# Changing a minibinder against an SCP2 domain protein

The target is an SCP2 sterol-binding domain-containing protein from Bacillaceae.

Target sequence: MFIVTECMELSLFLNEFNNRFVQNSHLNLLLPNQAIIVNFESNKEKVQVVLTARGLELSNRQQSPADISLGAEPQQFYELLSGKEKLQKLISRQSIICQGKFRYILLLESLFALNIKGEGEEKNA

Starting minibinder: MSIIEEALEEYKETLKELIKVNVEDDDVLKEFYEKKKKEGIDPLELEILINVYVNSKNDEIKKVLSQ

Predicted complex (target, then binder):
């Protein structure tokens, strides 16, 4: 029995994020009427996300140039999508390579910070 | 009332400053953000304010700005 590769890890993180996102309807106040296209790229997996007020739609095809693209190892995406690290900090440390306007960085930062997973966990490491 | 709506009401004076910023210029927007952080505005609240004004067409920001 062979273990599934890291490719599932990024999609899993995004699906878990989306499950929380769709239950946090107040986050719709942050979003424009049109979709925002976000690329998440790791060493072996590229996922394009169409972000709307109704949730994240994961896509294997590039529909148009992304509004913002993030390149990182899966571990950094986990930290980001689970709210354990801030996007701007990861960018400044060069743990995530970001291409896109600053306004979209702030949009994602707000969403990552407000879309909280399991409570009572504070990073004390 | 959501944390987003609370931020809009709490920081309405900062919102009034934001509407005077040339937000189409990313460098100018970033300078505004960094300046307000140094003045002591909570980064998350500030990110919410900027995001609602710059990226959202939500009527809540228009209501706050008209006060």
């Amino acid at each position: 029995m062979f273990i599934v590769t890291e490719c599932m890890e990024l999609s899993l993180f995004l699906n878990e994020f989306n499950n929380r996102f769709v239950q946090n309807s107040h986050l719709n106040l942050l979003l424009p009427n049109q979709a925002i296209i976000v690329n998440f790229e790791s060493n072996k997996e590229k996922v394009q996300v169409v972000l709307t007020a109704r949730g994240l739609e994961l896509s294997n095809r590039q529909q148009s140039p992304a509004d913002i693209s993030l390149g990182a190892e899966p571990q950094q995406f986990y930290e980001l999508l689970s709210g354990k690290e801030k996007l701007q900090k990861l960018i400044s440390r060069q743990s995530i390579i970001c291409q896109g306007k600053f306004r979209y960085i702030l949009l994602l930062e707000s969403l990552f910070a407000l879309n909280i997973k399991g409570e009572g966990e504070e990073k004390n490491a | 009332m959501s944390i987003i709506e609370e931020a809009l009401e709490e920081y309405k004076e900062t919102l009034k400053e934001l509407i005077k910023v040339n937000v189409e210029d990313d460098d100018v927007l970033k300078e505004f953000y960094e300046k307000k952080k140094k003045e002591g505005i909570d980064p998350l609240e500030l990110e919410i304010l900027i995001n609602v004004y710059v990226n959202s067409k939500n009527d809540e920001i228009k209501k706050v700005l008209s006060q």

All structures and outcomes here are model predictions, untested by experiment.

## K30->R

What happens when binder K30, in helix 3, becomes arginine? The prediction puts this variant level with the starting design, which stays the baseline. Both long, positive side chains rest against target F102, so they appear to do the same job.

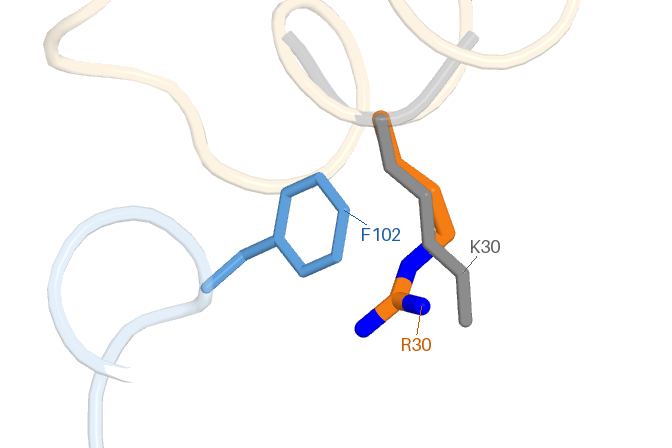
K30->R beside target F102, with the old side chain gray, the new one orange and the target's residues blue. Here and below, any dashes link polar atoms that lie close in one sampled model; the text follows the consensus of the predictions, so the two can differ.

## E10->K

Does reversing a charge in binder helix 1 matter? E10->K comes out ahead in the prediction and joins the baseline. Neither residue keeps contact with the target. Binder L44 gains packing against target A113, but the contacts do not show how the change brings its benefit.

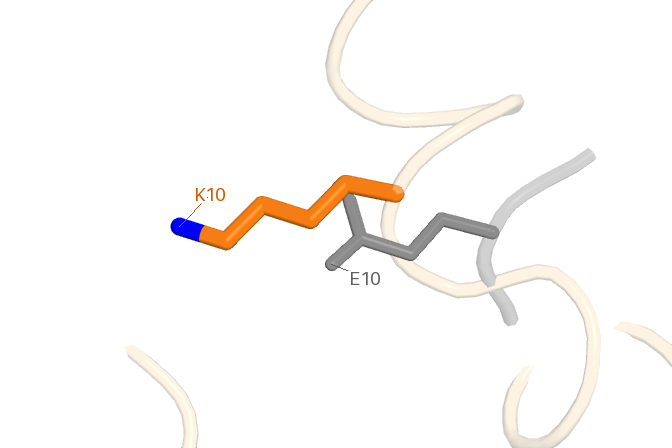
E10->K, with no target residue near enough to draw.

## I3->D and E5->Y

How do I3->D and E5->Y fare in binder helix 1? Together they come out behind. I3 loses its packing on target L114, and E5 its faint touch on target L29. Binder S2 and I4 also leave target H26 and L27, respectively. Aspartate is plausibly a poor partner for leucine, though either change could be responsible.

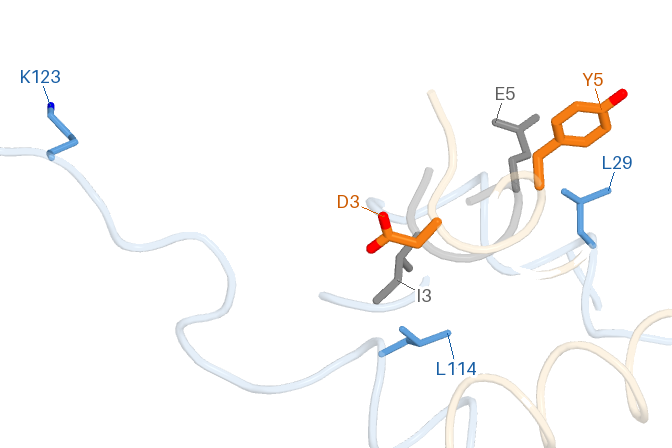
I3->D and E5->Y with target L29, L114 and K123.

## S2->R and Y33->F

What about S2->R in the binder's opening loop, with Y33->F in helix 3? The variant falls behind the baseline. Arginine gives up serine's contact with target H26. Phenylalanine still lies against target F102 and L106, but lacks the hydroxyl that hydrogen-bonded to target Q88. Either loss might account for the result.

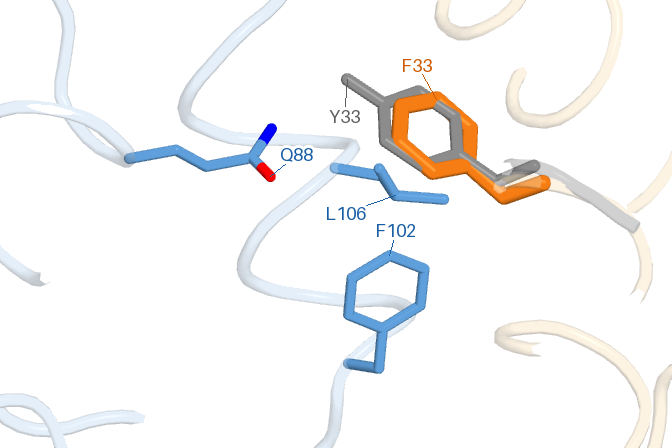
Y33->F with target Q88, F102 and L106.

## K57->M

What does K57->M do in the loop after binder helix 4? It comes out behind in the prediction. Lysine only grazes target N33, and methionine finds no lasting partner. Binder L44 also loses target A113 and binder N51 loses target L30, suggesting a cost in the neighboring helix.

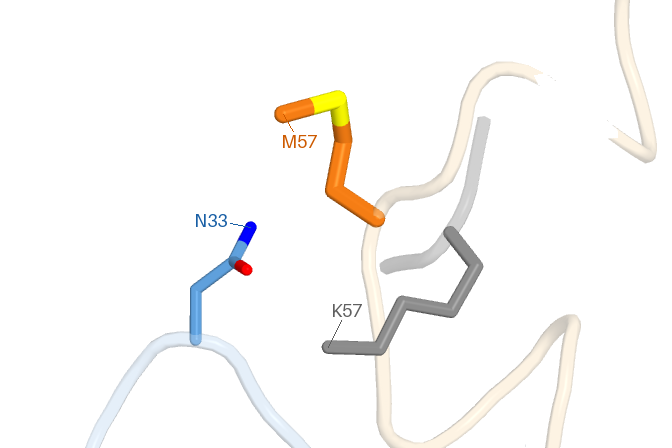
K57->M near target N33, with the old binder overlaid on the new pose.

## K57->F

And an aromatic ring at the same binder position? K57->F also trails the baseline. The ring makes no stable contact, and although binder S56 gains a hydrogen bond to the backbone of target L29, binder N51 again parts from target L30. Both hydrophobic replacements hint that this loop suits a polar side chain.

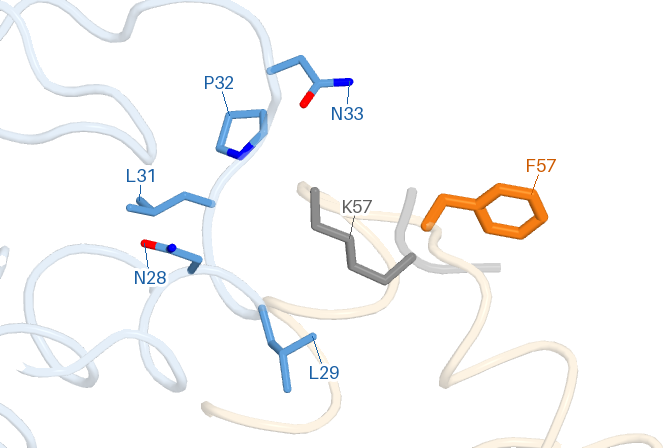
K57->F with target N28, L29, L31, P32 and N33.

## I3->L and K30->R

How does the binder take the conservative pair I3->L and K30->R? It comes out behind. R30 keeps target F102, but leucine only brushes target L114, where isoleucine packed. Binder D26 loses its hydrogen bond to the target R103 backbone, and binder N51 leaves target L30. Since K30->R was neutral on the starting design, the altered branching at position 3 is the likelier cause.

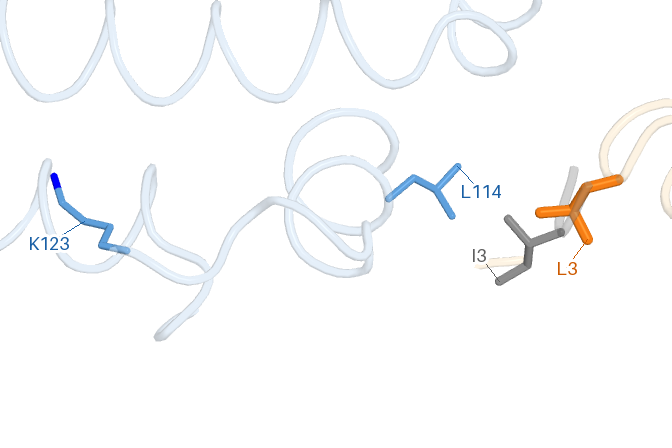
I3->L with target L114 and K123.

## I4->S and V52->M

What follows from I4->S in binder helix 1 and V52->M in helix 4? The prediction places the pair behind. I4 nestles among target H26, L27, L29, L30 and L114, and small, polar serine holds none of them. Binder S2 and I3 lose their contacts too. Position 52 is peripheral before and after, so the missing isoleucine probably matters more, though it is not changed alone.

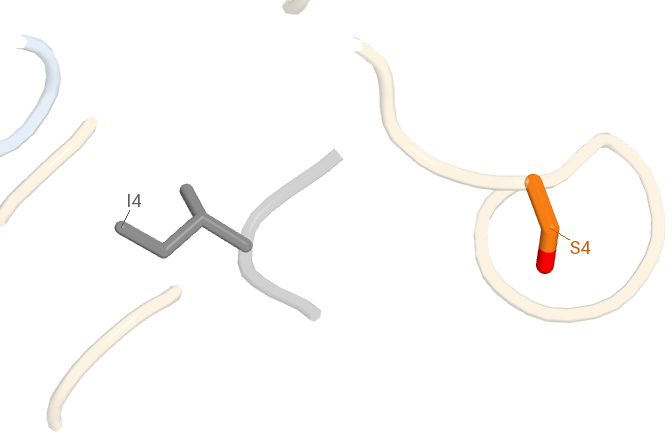
I4->S, with the old binder overlaid on the new pose and no target residue close enough to show.

## I48->V

Does one carbon make a difference in binder helix 4? I48->V comes out behind. Isoleucine sits snugly against target L30 and L114, whereas valine merely skims them and S110. Nearby, binder L44 and N51 lose packing on target S110 and L30, respectively. The longer side chain seems needed to fill this hydrophobic space.

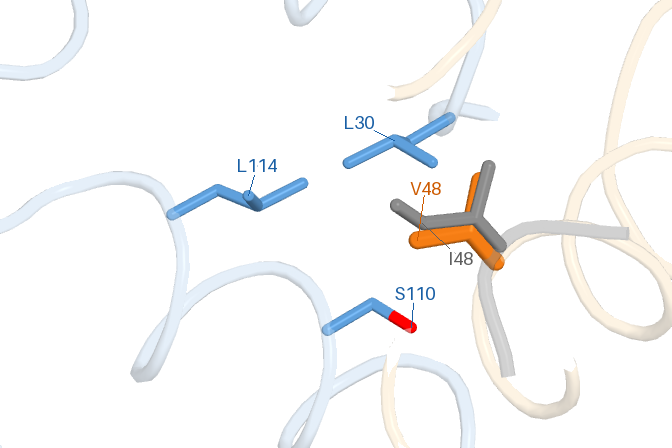
I48->V with target L30, S110 and L114.

## Y33->R

What if binder Y33 becomes arginine? This variant lands far behind. Tyrosine hydrogen-bonds to target Q88 and covers F102 and L106. With arginine, the binder cannot be placed reliably, so there are no new contacts to read. A flexible, charged side chain presumably substitutes poorly for a ring on this largely nonpolar patch.

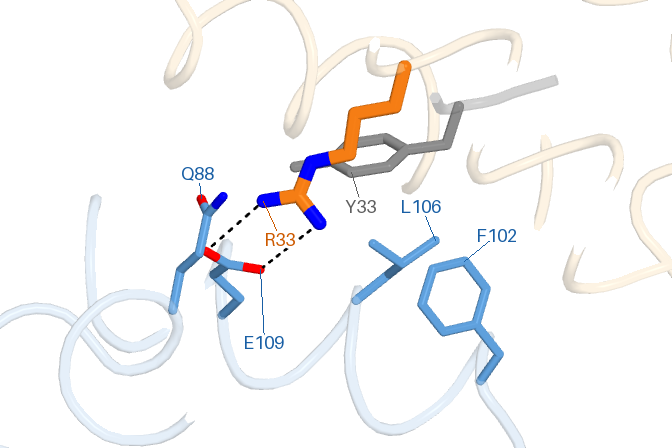
Y33->R with target Q88, F102, L106 and E109.

## E47->R

How does the charge reversal E47->R play out in binder helix 4? It comes out behind in the prediction. Glutamate hydrogen-bonds to target Q88 while sitting near the like charge of target E109. Arginine forms a salt bridge with E109 and packs against target L106, but both it and binder Y33 lose their hold on Q88. That network may be worth more than the new charge pair.

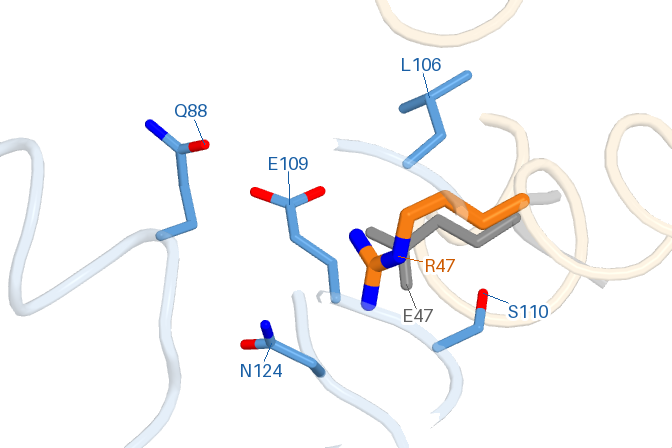
E47->R with target Q88, L106, E109, S110 and N124.

## V52->I and V54->Y

What comes of enlarging two valines in binder helix 4? V52->I with V54->Y finishes behind the baseline. Position 52 stays marginal, while tyrosine packs against and hydrogen-bonds to target R103, which valine hardly reached. However, binder S2, I3 and I4 lose target H26, L114 and L27, respectively. The added bulk may shift the binder at the expense of its N-terminal contacts.

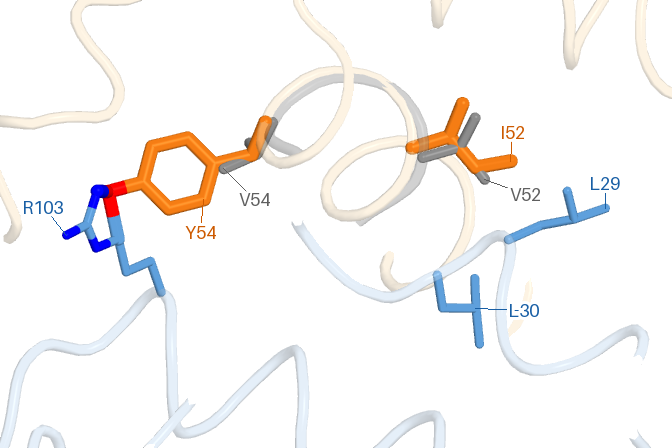
V54->Y and V52->I with target L29, L30 and R103.

## V28->A

Does trimming V28 to alanine in binder helix 3 register? The variant comes out about even and is not kept. Neither side chain engages the target steadily. Around target R103, binder D26 gains a salt bridge while binder L29 loses its packing.

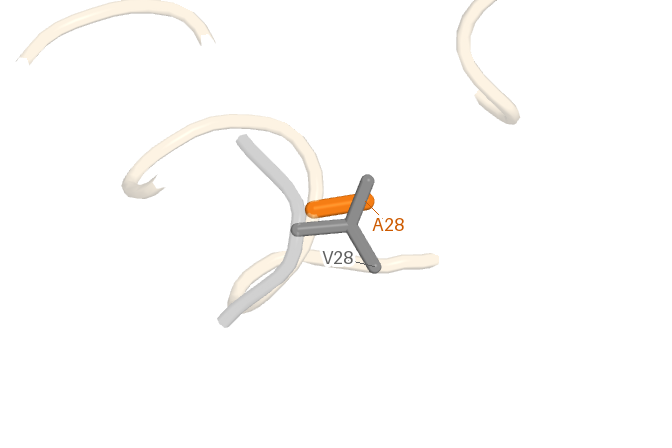
V28->A, with no target residue within drawing range.

## E45->K

What is the effect of E45->K in binder helix 4? The prediction is essentially unchanged, so the baseline stands. Neither residue has a lasting target contact, which may be why either charge is tolerated.

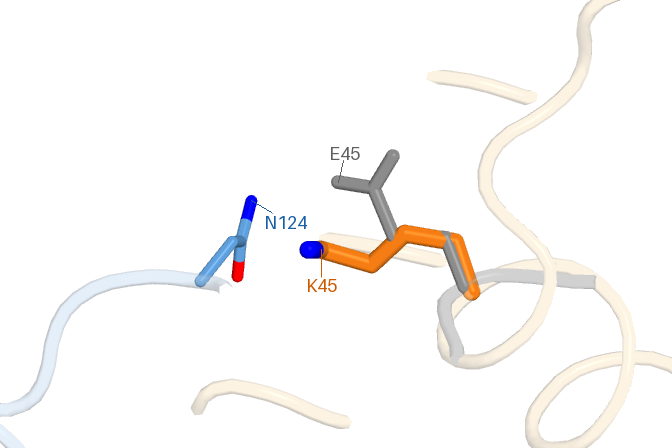
E45->K with target N124.

## S2->N and E60->L

How do S2->N in the binder's opening loop and E60->L in helix 5 fare together? They come out ahead, and both join E10->K in the baseline. Asparagine keeps serine's contact with target H26. Leucine settles against target L29, where the previous baseline's glutamate had no firm contact. Extra hydrophobic cover is a plausible explanation, but neither change is tried alone.

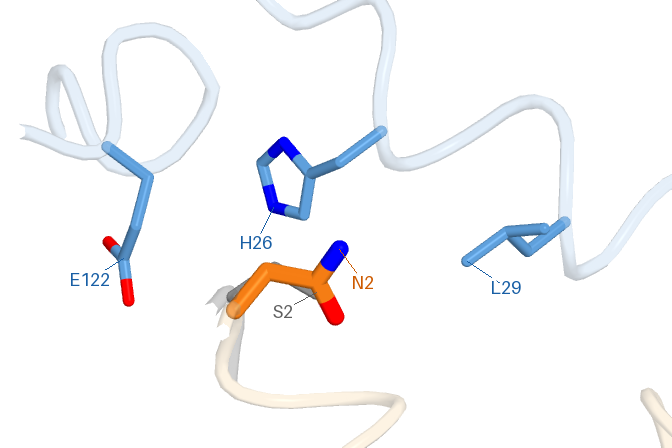
S2->N with target H26, L29 and E122.

## N2->T and I4->D

Where do N2->T and I4->D, near the binder's N-terminus, leave the design? Far behind the new baseline. Threonine loses target H26, and aspartate keeps none of isoleucine's packing on target H26, L27, L29 and L30. Binder I3 and L44 also let go of target L114. Burying a charge among leucines is costly, which fits the earlier I4->S variant, although both involve a second change.

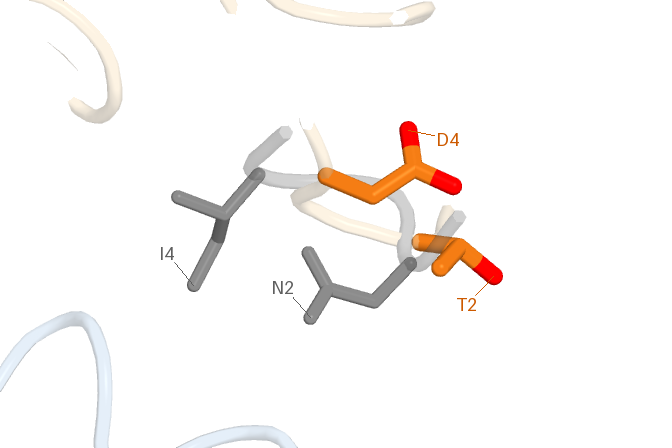
I4->D and N2->T, with the old binder overlaid on the new pose and no target residue near enough to draw.

## E24->D

What does E24->D do in the loop before binder helix 3? It ties with the baseline, more or less, and is not carried forward. The shorter acid loses the salt bridge to target R103 but keeps the backbone hydrogen bond, suggesting that the bridge contributes little.

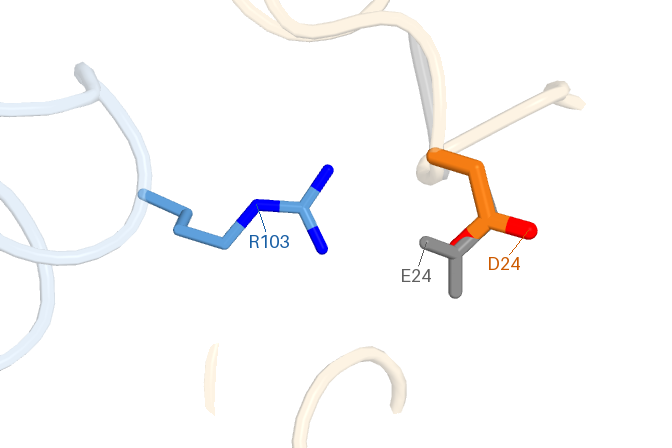
E24->D with target R103.

## N2->R and L60->W

How does the binder respond to the larger side chains of N2->R and L60->W? The pair comes out far behind in the prediction. Arginine leaves target H26, as it did before, and tryptophan fails to keep leucine's place on target L29. Binder I4 loses target H26 and L27, and binder K57 its hydrogen bond to the target L31 backbone. Either new residue may be too bulky for this edge of the site.

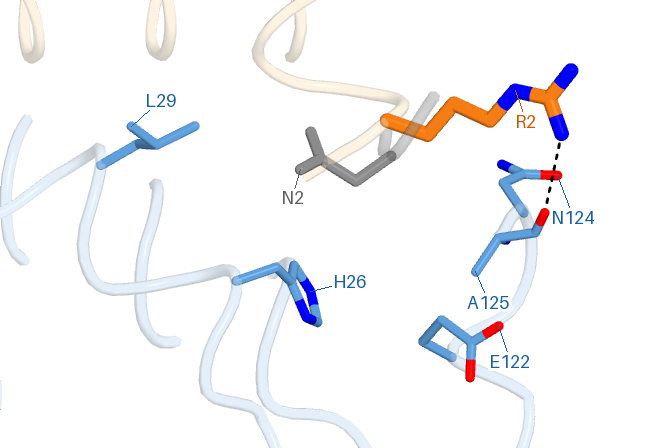
N2->R with target H26, L29, E122, N124 and A125.

## The design with S2->N, E10->K and E60->L

The best design carries these three changes. It comes out far ahead of the start, with a confidently predicted interface.

Final sequence: MNIIEEALEKYKETLKELIKVNVEDDDVLKEFYEKKKKEGIDPLELEILINVYVNSKNDLIKKVLSQ

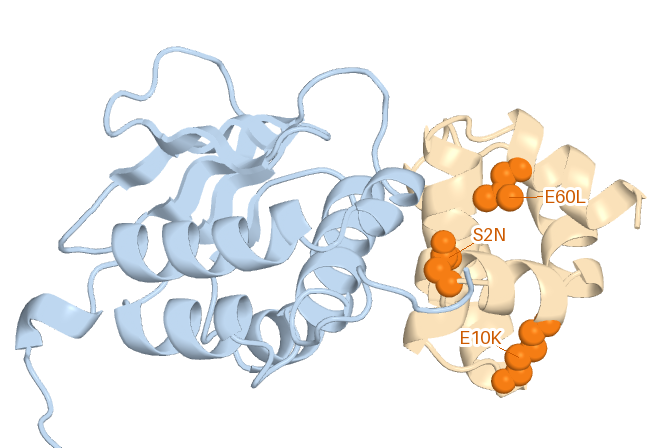
The final complex, with the target pale blue, the binder pale orange and side chains that differ from the start as orange spheres.

## What this target wants from a binder

The predictions favor closely fitted aliphatic side chains over the target's leucines. Binder I4 covers target H26, L27, L29 and L30, binder I48 spans target L30 and L114, and binder I3 and L44 also meet L114. Shape appears to matter, since even valine at position 48 falls behind. At the rim, the favored pair is binder N2 against target H26 and binder L60 against target L29.

Across the site, the predictions favor tyrosine at binder position 33, with its ring on target F102 and L106 and its hydroxyl joining binder E47 in hydrogen bonding to target Q88. Polar binder residues also grip the target's backbone: D26 at F102 and R103, N51 at L106 and L107, N55 at L30 and K57 at L31. Of these, only K57 is varied. Away from the interface, lysine is favored over glutamate at binder position 10, for reasons that remain unclear.

The predictions argue against arginine at binder positions 33 and 47 and hydrophobic replacements for K57. With less certainty, because the changes come in pairs, they also disfavor polar residues at 3 and 4 and bulky ones at 2, 54 and 60. Variants that gain a salt bridge or hydrogen bond while giving up the leucine packing or the Q88 network still come out behind.